# Substitutions in a minibinder against a RidA family protein

The target is a RidA family protein: MEIIHVNPDSLHKNPAFSQGILVRGDHDTLYIGGQNGTDASGAIIEGGAGAQSAQAMRNVLAVLEEVGADASNVVRLAIHLHPDASLEEAFGGAMQVWGGVPSTVTVLRVAPVRPEALVEVDAVAVVPRA

The starting minibinder is: SIPGFTDEETAQPLQIFANFAFWLADQRGVENPTDEQLFESVVKLMIVYFEVKDPDDPEVLAGLYDMARSMVRKLRAEQ

Here is the predicted structure of the unmutated complex.
């Protein structure tokens, strides 16, 4: 399995994002369902968009850990951000957990189904076959 | 410098935050963003990421703005 970050010189560059990711060779694909900023009880934590984003990313990492993967295996992040949430707070909180590992990212302003939710993150990861 | 963090520990996040501020200005349709427009985003990101104590203290804010200004100017010079 080979993960190739594709960043054309004709496009704007940011070290936190990749314009594309090409995956070559045999691998397993993990689809990570939408993660809110929930604790182990399923309650959305307090502290606003920064705290919820950090927790949502911890939940993504917890799913990855179950298959022996980490953030570098994530080839796609979809971030759903409540219209009222500060983008800077959400990104700062997510960065605190994710550490600037680049992936392909879409960010949209949309209300998650849960009333308290300021963020919902889903992801796709790739894992080498044994 | 940010209390509890070395210069090495602040450099990468600060660069990412400055790049993000430029990207965000572009997404908002702001051509040729002013330093003030960029600094506000970078400082907000710093406060959250570093869990800055007393973020409303004028001396704390002045220090954060100085760091944001330095990084934004560095990135402008690289473009």
């Amino acid at each position: 399995m080979e993960i190739i970050h594709v960043n054309p010189d004709s496009l704007h560059k940011n070290p936190a994002f990749s314009q594309g990711i090409l995956v070559r060779g045999d691998h397993d694909t993990l689809y990570i369902g939408g993660q809110n900023g929930t604790d182990a009880s399923g309650a959305i934590i307090e502290g606003g968009a920064g705290a919820q984003s950090a927790q949502a990313m911890r939940n993504v990492l917890a799913v990855l850990e179950e298959v022996g993967a980490d953030a570098s295996n994530v080839v796609r992040l979809a971030i759903h951000l409540h219209p009222d949430a500060s983008l800077e707070e959400a990104f700062g909180g997510a960065m605190q957990v994710w550490g600037g590992v680049p992936s392909t990212v879409t960010v949209l302003r949309v209300a998650p189904v849960r009333p308290e939710a300021l963020v919902e993150v889903d992801a796709v990861a790739v894992v080498p076959r044994a | 410098s940010i209390p509890g963090f070395t210069d090495e520990e602040t450099a990468q996040p600060l660069q990412i935050f400055a790049n993000f501020a430029f990207w965000l200005a572009d997404q908002r349709g702001v051509e040729n963003p002013t330093d003030e427009q960029l600094f506000e985003s970078v400082v907000k990101l710093m406060i959250v990421y570093f869990e800055v104590k007393d973020p409303d203290d004028p001396e704390v804010l002045a220090g954060l703005y100085d760091m944001a200004r330095s990084m934004v100017r560095k990135l402008r010079a690289e473009q």

Every structure here is predicted, and every binding outcome is computed from those structures rather than measured.

1. I16->Q leaves predicted binding about the same, so the starting design remains the parent sequence. In the binder's first helix, I16 rests against the target's hydrophobic F91 and M95, whereas the polar glutamine only grazes target M95 and G100. The contacts do not explain why this loss of packing is tolerated.

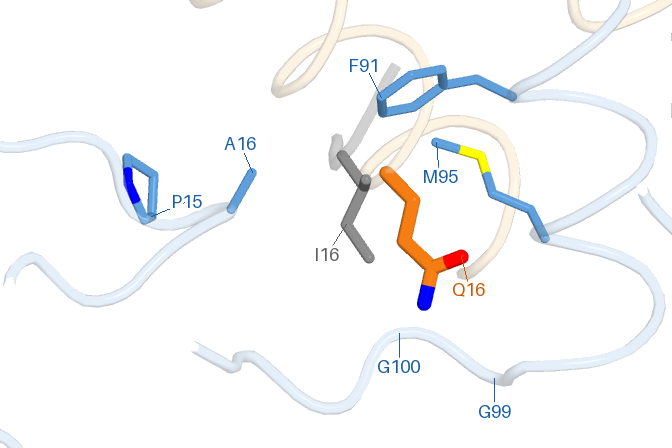
I16->Q near target F91, M95 and G100, with the old side chain gray, the new one orange and target residues blue. These views use one predicted model apiece and draw its polar contacts as dashes; only those that persist from model to model count as bonds in the text.

2. Q12->R + Q15->N is predicted to strengthen binding, and this mutant becomes the parent sequence. Both positions lie in the first helix. Q12 only skims target G99, while the longer arginine donates a hydrogen bond to the backbone of target G100. Binder N15 brushes target P15, which binder I16 now also meets. The hydrogen bond may contribute, but neither substitution is tested alone.

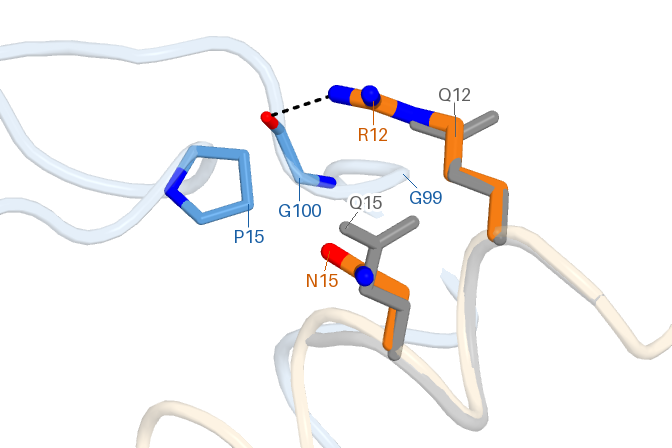
Q12->R + Q15->N with target P15, G99 and G100.

3. E51->S ranks level with the parent sequence and is not kept. In this binder loop, glutamate makes only glancing contact with target Q96, and serine forms a hydrogen bond to it. Exposed hydrogen bonds compete with water, which may be why this one adds so little.

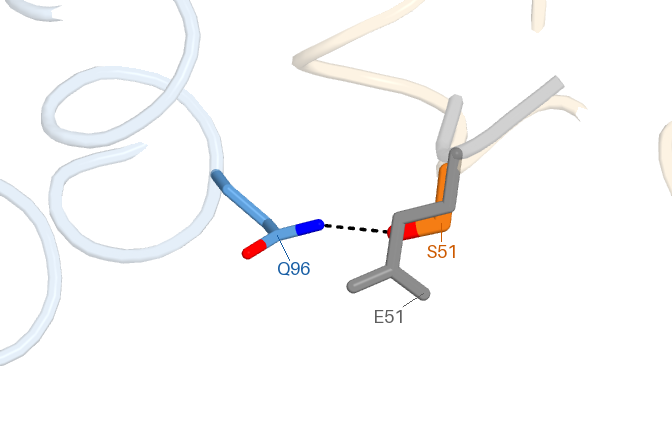
E51->S beside target Q96.

4. F20->V is computed to be neutral, and F20 stays. From the first helix, its ring lies against target F17, L87 and F91, while valine reaches only F91. Binder I16 and F17 also lose contact with F91, but binder W23 picks up target F17, F91 and V107. The tryptophan may compensate by covering the vacated hydrophobic surface.

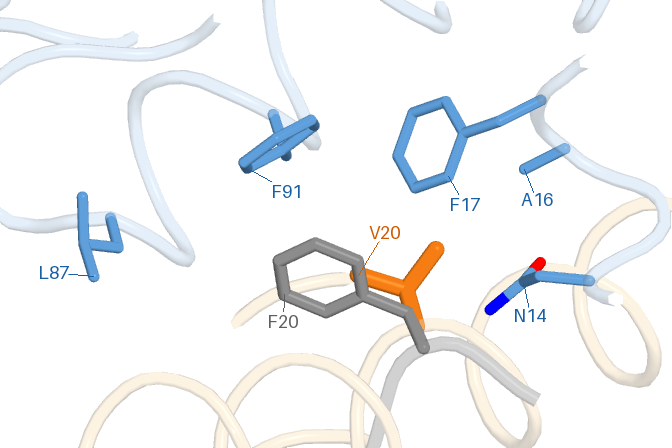
F20->V with target F17, L87 and F91.

5. With L45->M, the binder is predicted to bind more tightly, and the substitution is carried forward. At this second-helix position, both side chains sit against target E88 and F91. Elsewhere, binder F17 gains contact with target G92, and binder V48 loses a backbone hydrogen bond to target Q96. Removing leucine's branched side chain may let its neighbors settle more comfortably.

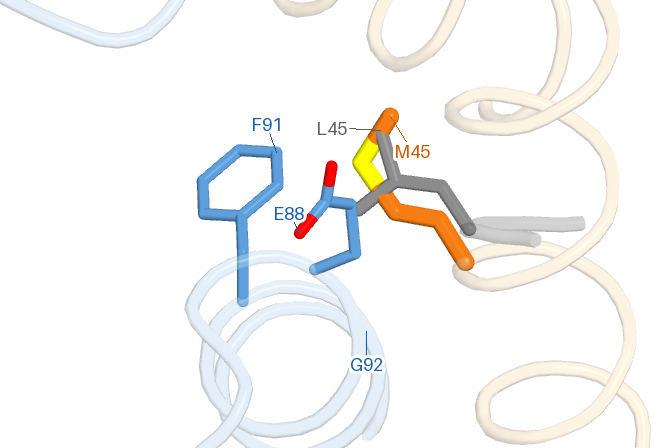
L45->M with target E88, F91 and G92.

6. P13->W + Y49->H is predicted to weaken binding greatly, and the pair is dropped. In the first helix, tryptophan covers target M95, G99 and G100, where proline hardly reached M95. In the second, histidine retains tyrosine's contacts with target M95 and Q96, adding G92 and a further hydrogen bond to Q96. However, binder I16 loses target M95 and binder F17 loses target G92. The additions may disturb existing packing, though the cost cannot be assigned to either substitution.

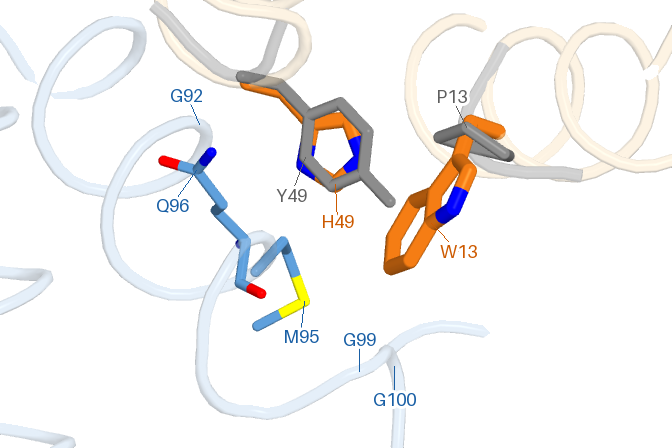
P13->W + Y49->H with target G92, M95, Q96, G99 and G100.

7. Y49->V ranks far lower than the parent sequence, which keeps its tyrosine. Y49 lies along target M95 and Q96 and makes a backbone hydrogen bond with Q96. Valine touches target G92 and M95 but loses Q96, and binder F17 again parts from G92. This single substitution suggests that the large ring's reach matters, and valine's poorer fit in helices may add to the penalty.

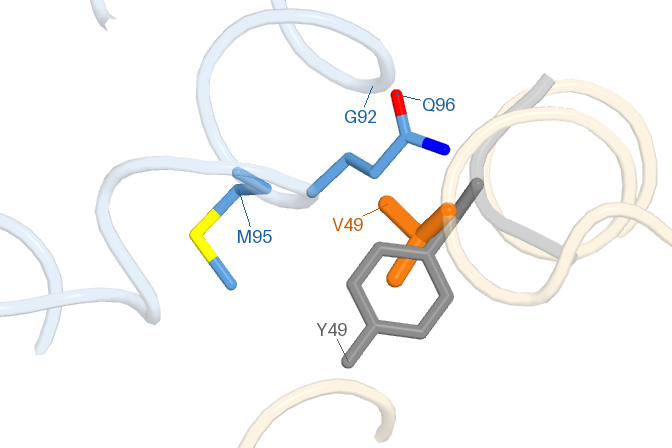
Y49->V with target G92, M95 and Q96.

8. F20->V + V48->R makes no clear difference to predicted binding, and neither substitution is retained. In the second helix, V48 contacts target E89 and G92. Arginine keeps both, extends to target G50 and G93, and hydrogen bonds to Q96. Meanwhile, V20 reaches only target F91, which loses binder I16, F17 and M45 but gains binder W23. Since F20->V was neutral earlier, arginine's extra contacts appear to bring little.

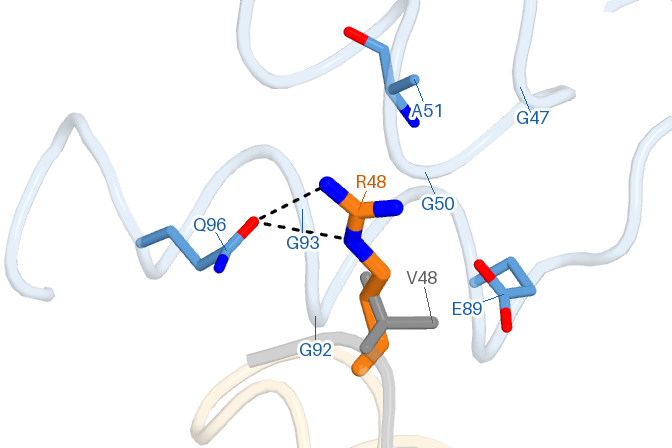
V48->R with target G50, E89, G92, G93 and Q96.

9. The W23->L mutant is about as likely to bind as the parent sequence, by the model, and is set aside. Either side chain reaches from the first helix to target F17, so a smaller hydrophobic residue seems sufficient while binder F20 is present.

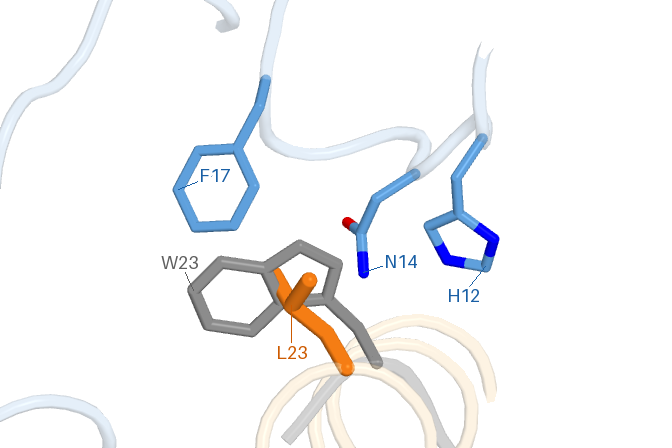
W23->L with target H12, N14 and F17.

10. S41->K leaves the ranking essentially unchanged, so serine stays. In the second helix, S41 hydrogen bonds to target E88, and lysine turns this into a salt bridge. The charges are complementary, but the cost of shedding water and restraining a flexible lysine may cancel the gain.

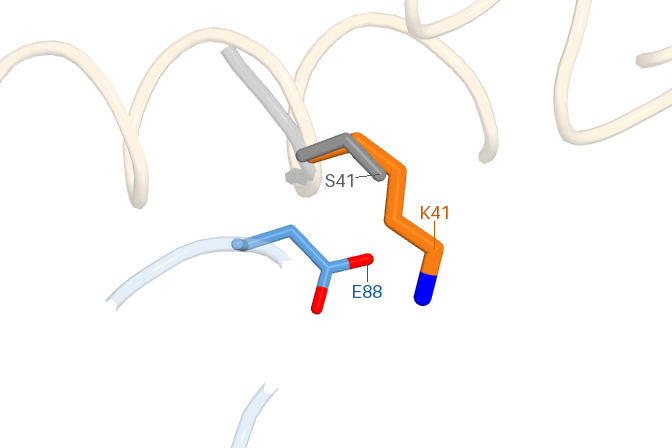
S41->K beside target E88.

11. F39->A is computed to be favorable and joins the parent sequence. Neither residue at this second-helix position makes lasting contact with the target, so the contacts do not explain the result. An indirect effect on how the binder's helices sit together is possible.

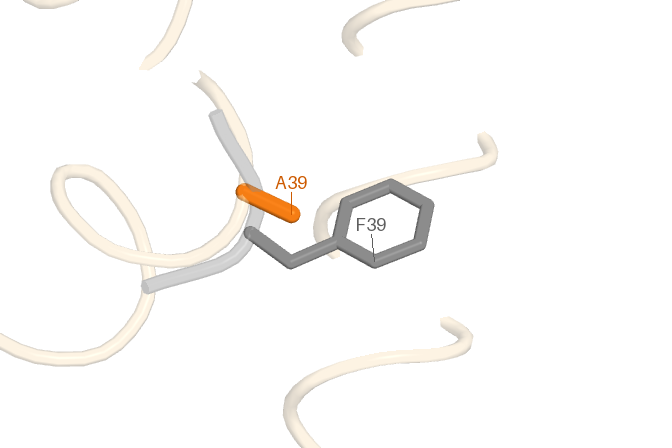
F39->A, with no target residue close enough to be drawn.

12. The I16->Y + V48->Q mutant is predicted to bind more weakly and is not adopted. By now, binder I16 nestles among target P15, A16, F91 and M95, with a backbone hydrogen bond to target N14. The bulkier tyrosine gains target G100 but loses N14 and P15. Glutamine gives up valine's contact with target G50, and binder R12 loses its hydrogen bond to the backbone of target G99, its current partner. Either substitution could be responsible.

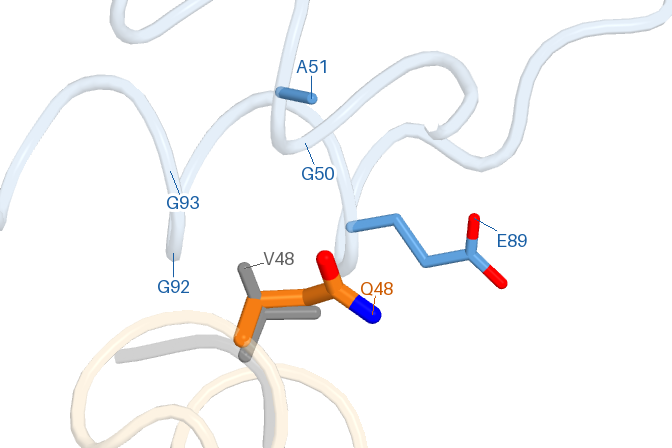
V48->Q with target G50, E89 and G92.

13. I16->Q, now made in the current parent sequence, is computed to be unfavorable, and isoleucine stays. Of isoleucine's target partners, N14, P15, A16, F91 and M95, glutamine keeps only M95, and binder F17 loses target G92. The same substitution was neutral in the starting design, where I16 was less engaged. Its cost probably depends on how well the rest of the binder seats this position.

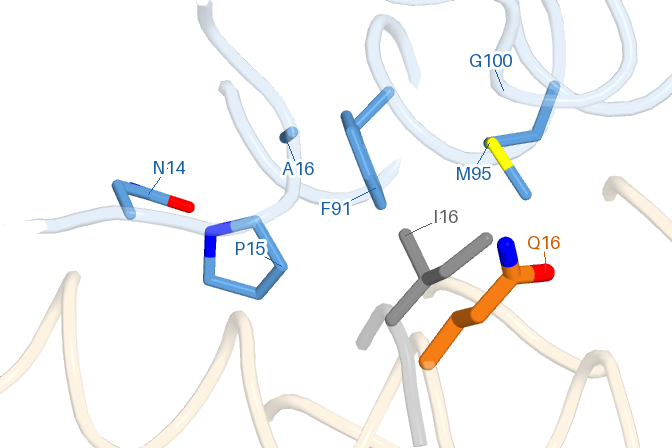
I16->Q with target N14, P15, A16, F91 and M95.

14. E51->D has little effect on predicted binding and is not carried forward. In this parent sequence, the loop glutamate hydrogen bonds to target Q96, which the shorter aspartate scarcely reaches. Together with the serine mutant, this suggests that the bond is dispensable.

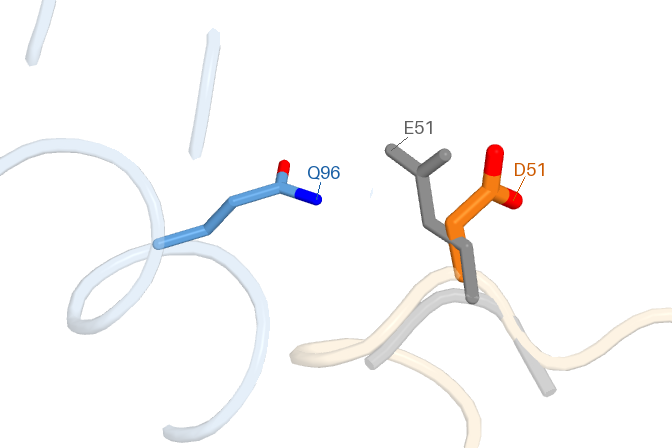
E51->D beside target Q96.

15. R28->H ranks about the same, leaving the parent sequence as it is. From the first helix, arginine forms a salt bridge with target E88 but also sits near the positive target R109. Histidine makes no consistent target contact, and binder L24 loses E88. Removing an attraction and a repulsion together may roughly balance out.

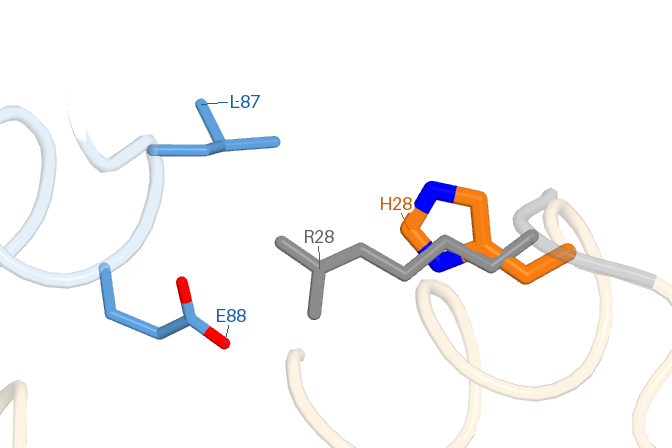
R28->H with target L87 and E88.

16. F17->I + L24->N makes the design less likely to bind, by the model, and is discarded. In the first helix, binder F17 covers target F91, G92 and M95, while binder L24 leans on target L87 and E88. Isoleucine only grazes F91, and the polar asparagine only brushes L87 and E88. Lost hydrophobic packing is the likely cause, although each substitution's share is unknown.

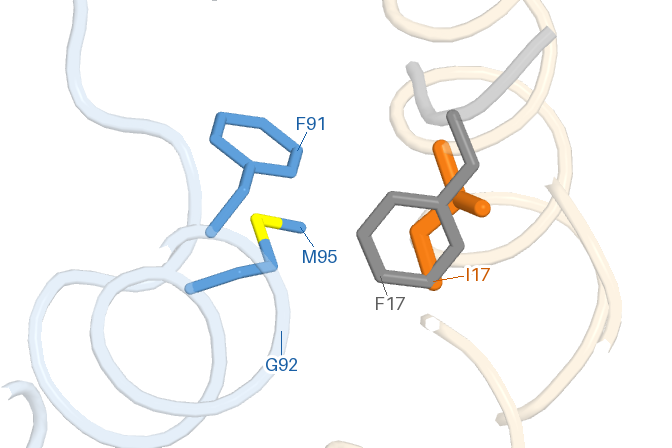
Binder F17->I with target F91, G92 and M95.

17. M45->S is computed to be roughly neutral, and methionine is retained. Serine exchanges methionine's packing against target E88 and F91 for a hydrogen bond to the E88 backbone. Because methionine outranks leucine and serine matches methionine, hydrophobic bulk alone does not seem to decide this position.

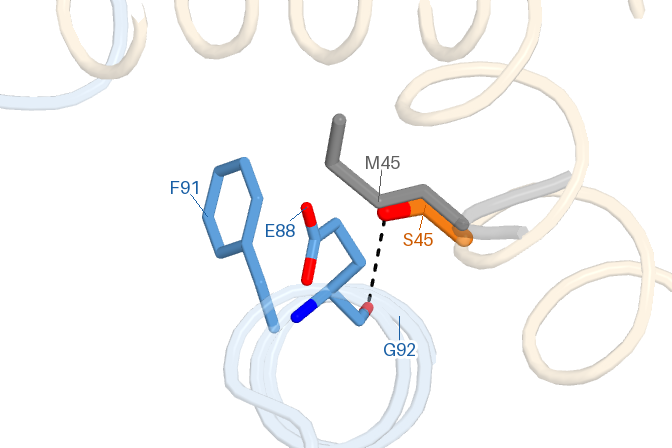
M45->S with target E88, F91 and G92.

The best design overall carries Q12->R + Q15->N + F39->A + L45->M. It ranks far higher than the starting design, and its interface is predicted with confidence.

Its sequence is: SIPGFTDEETARPLNIFANFAFWLADQRGVENPTDEQLAESVVKMMIVYFEVKDPDDPEVLAGLYDMARSMVRKLRAEQ

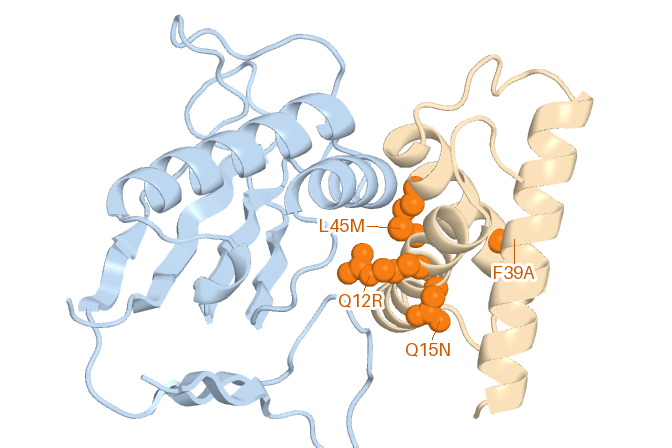
The final complex, with the target pale blue, the binder pale orange and the side chains that differ from the start as orange spheres.

Against this target, the predictions favor hydrophobic cover over the helical patch formed by target L87, F91, G92 and M95. The clearest preferences are for binder Y49, whose large ring spans that patch's edge and target Q96, and for a compact hydrophobic residue, isoleucine, at binder position 16. Aromatic F17 and aliphatic L24 on the binder are supported as a pair. So are binder R12, which reaches the backbone of the target's G99 and G100 loop, and N15. Alanine is preferred to phenylalanine at binder position 39, and methionine to leucine at 45, where serine also serves.

Binder positions 20 and 23 each accept a smaller hydrophobic residue, though these changes are not tested together. Altering the polar contacts from binder positions 28, 41 and 51 to target E88 and Q96 makes little predicted difference. The predictions argue against shrinking binder Y49 to valine, making a well-seated I16 polar, or stripping the packing from binder F17 and L24 together, and they do not reward extra contacts that come at the expense of the fit around target F91 and M95.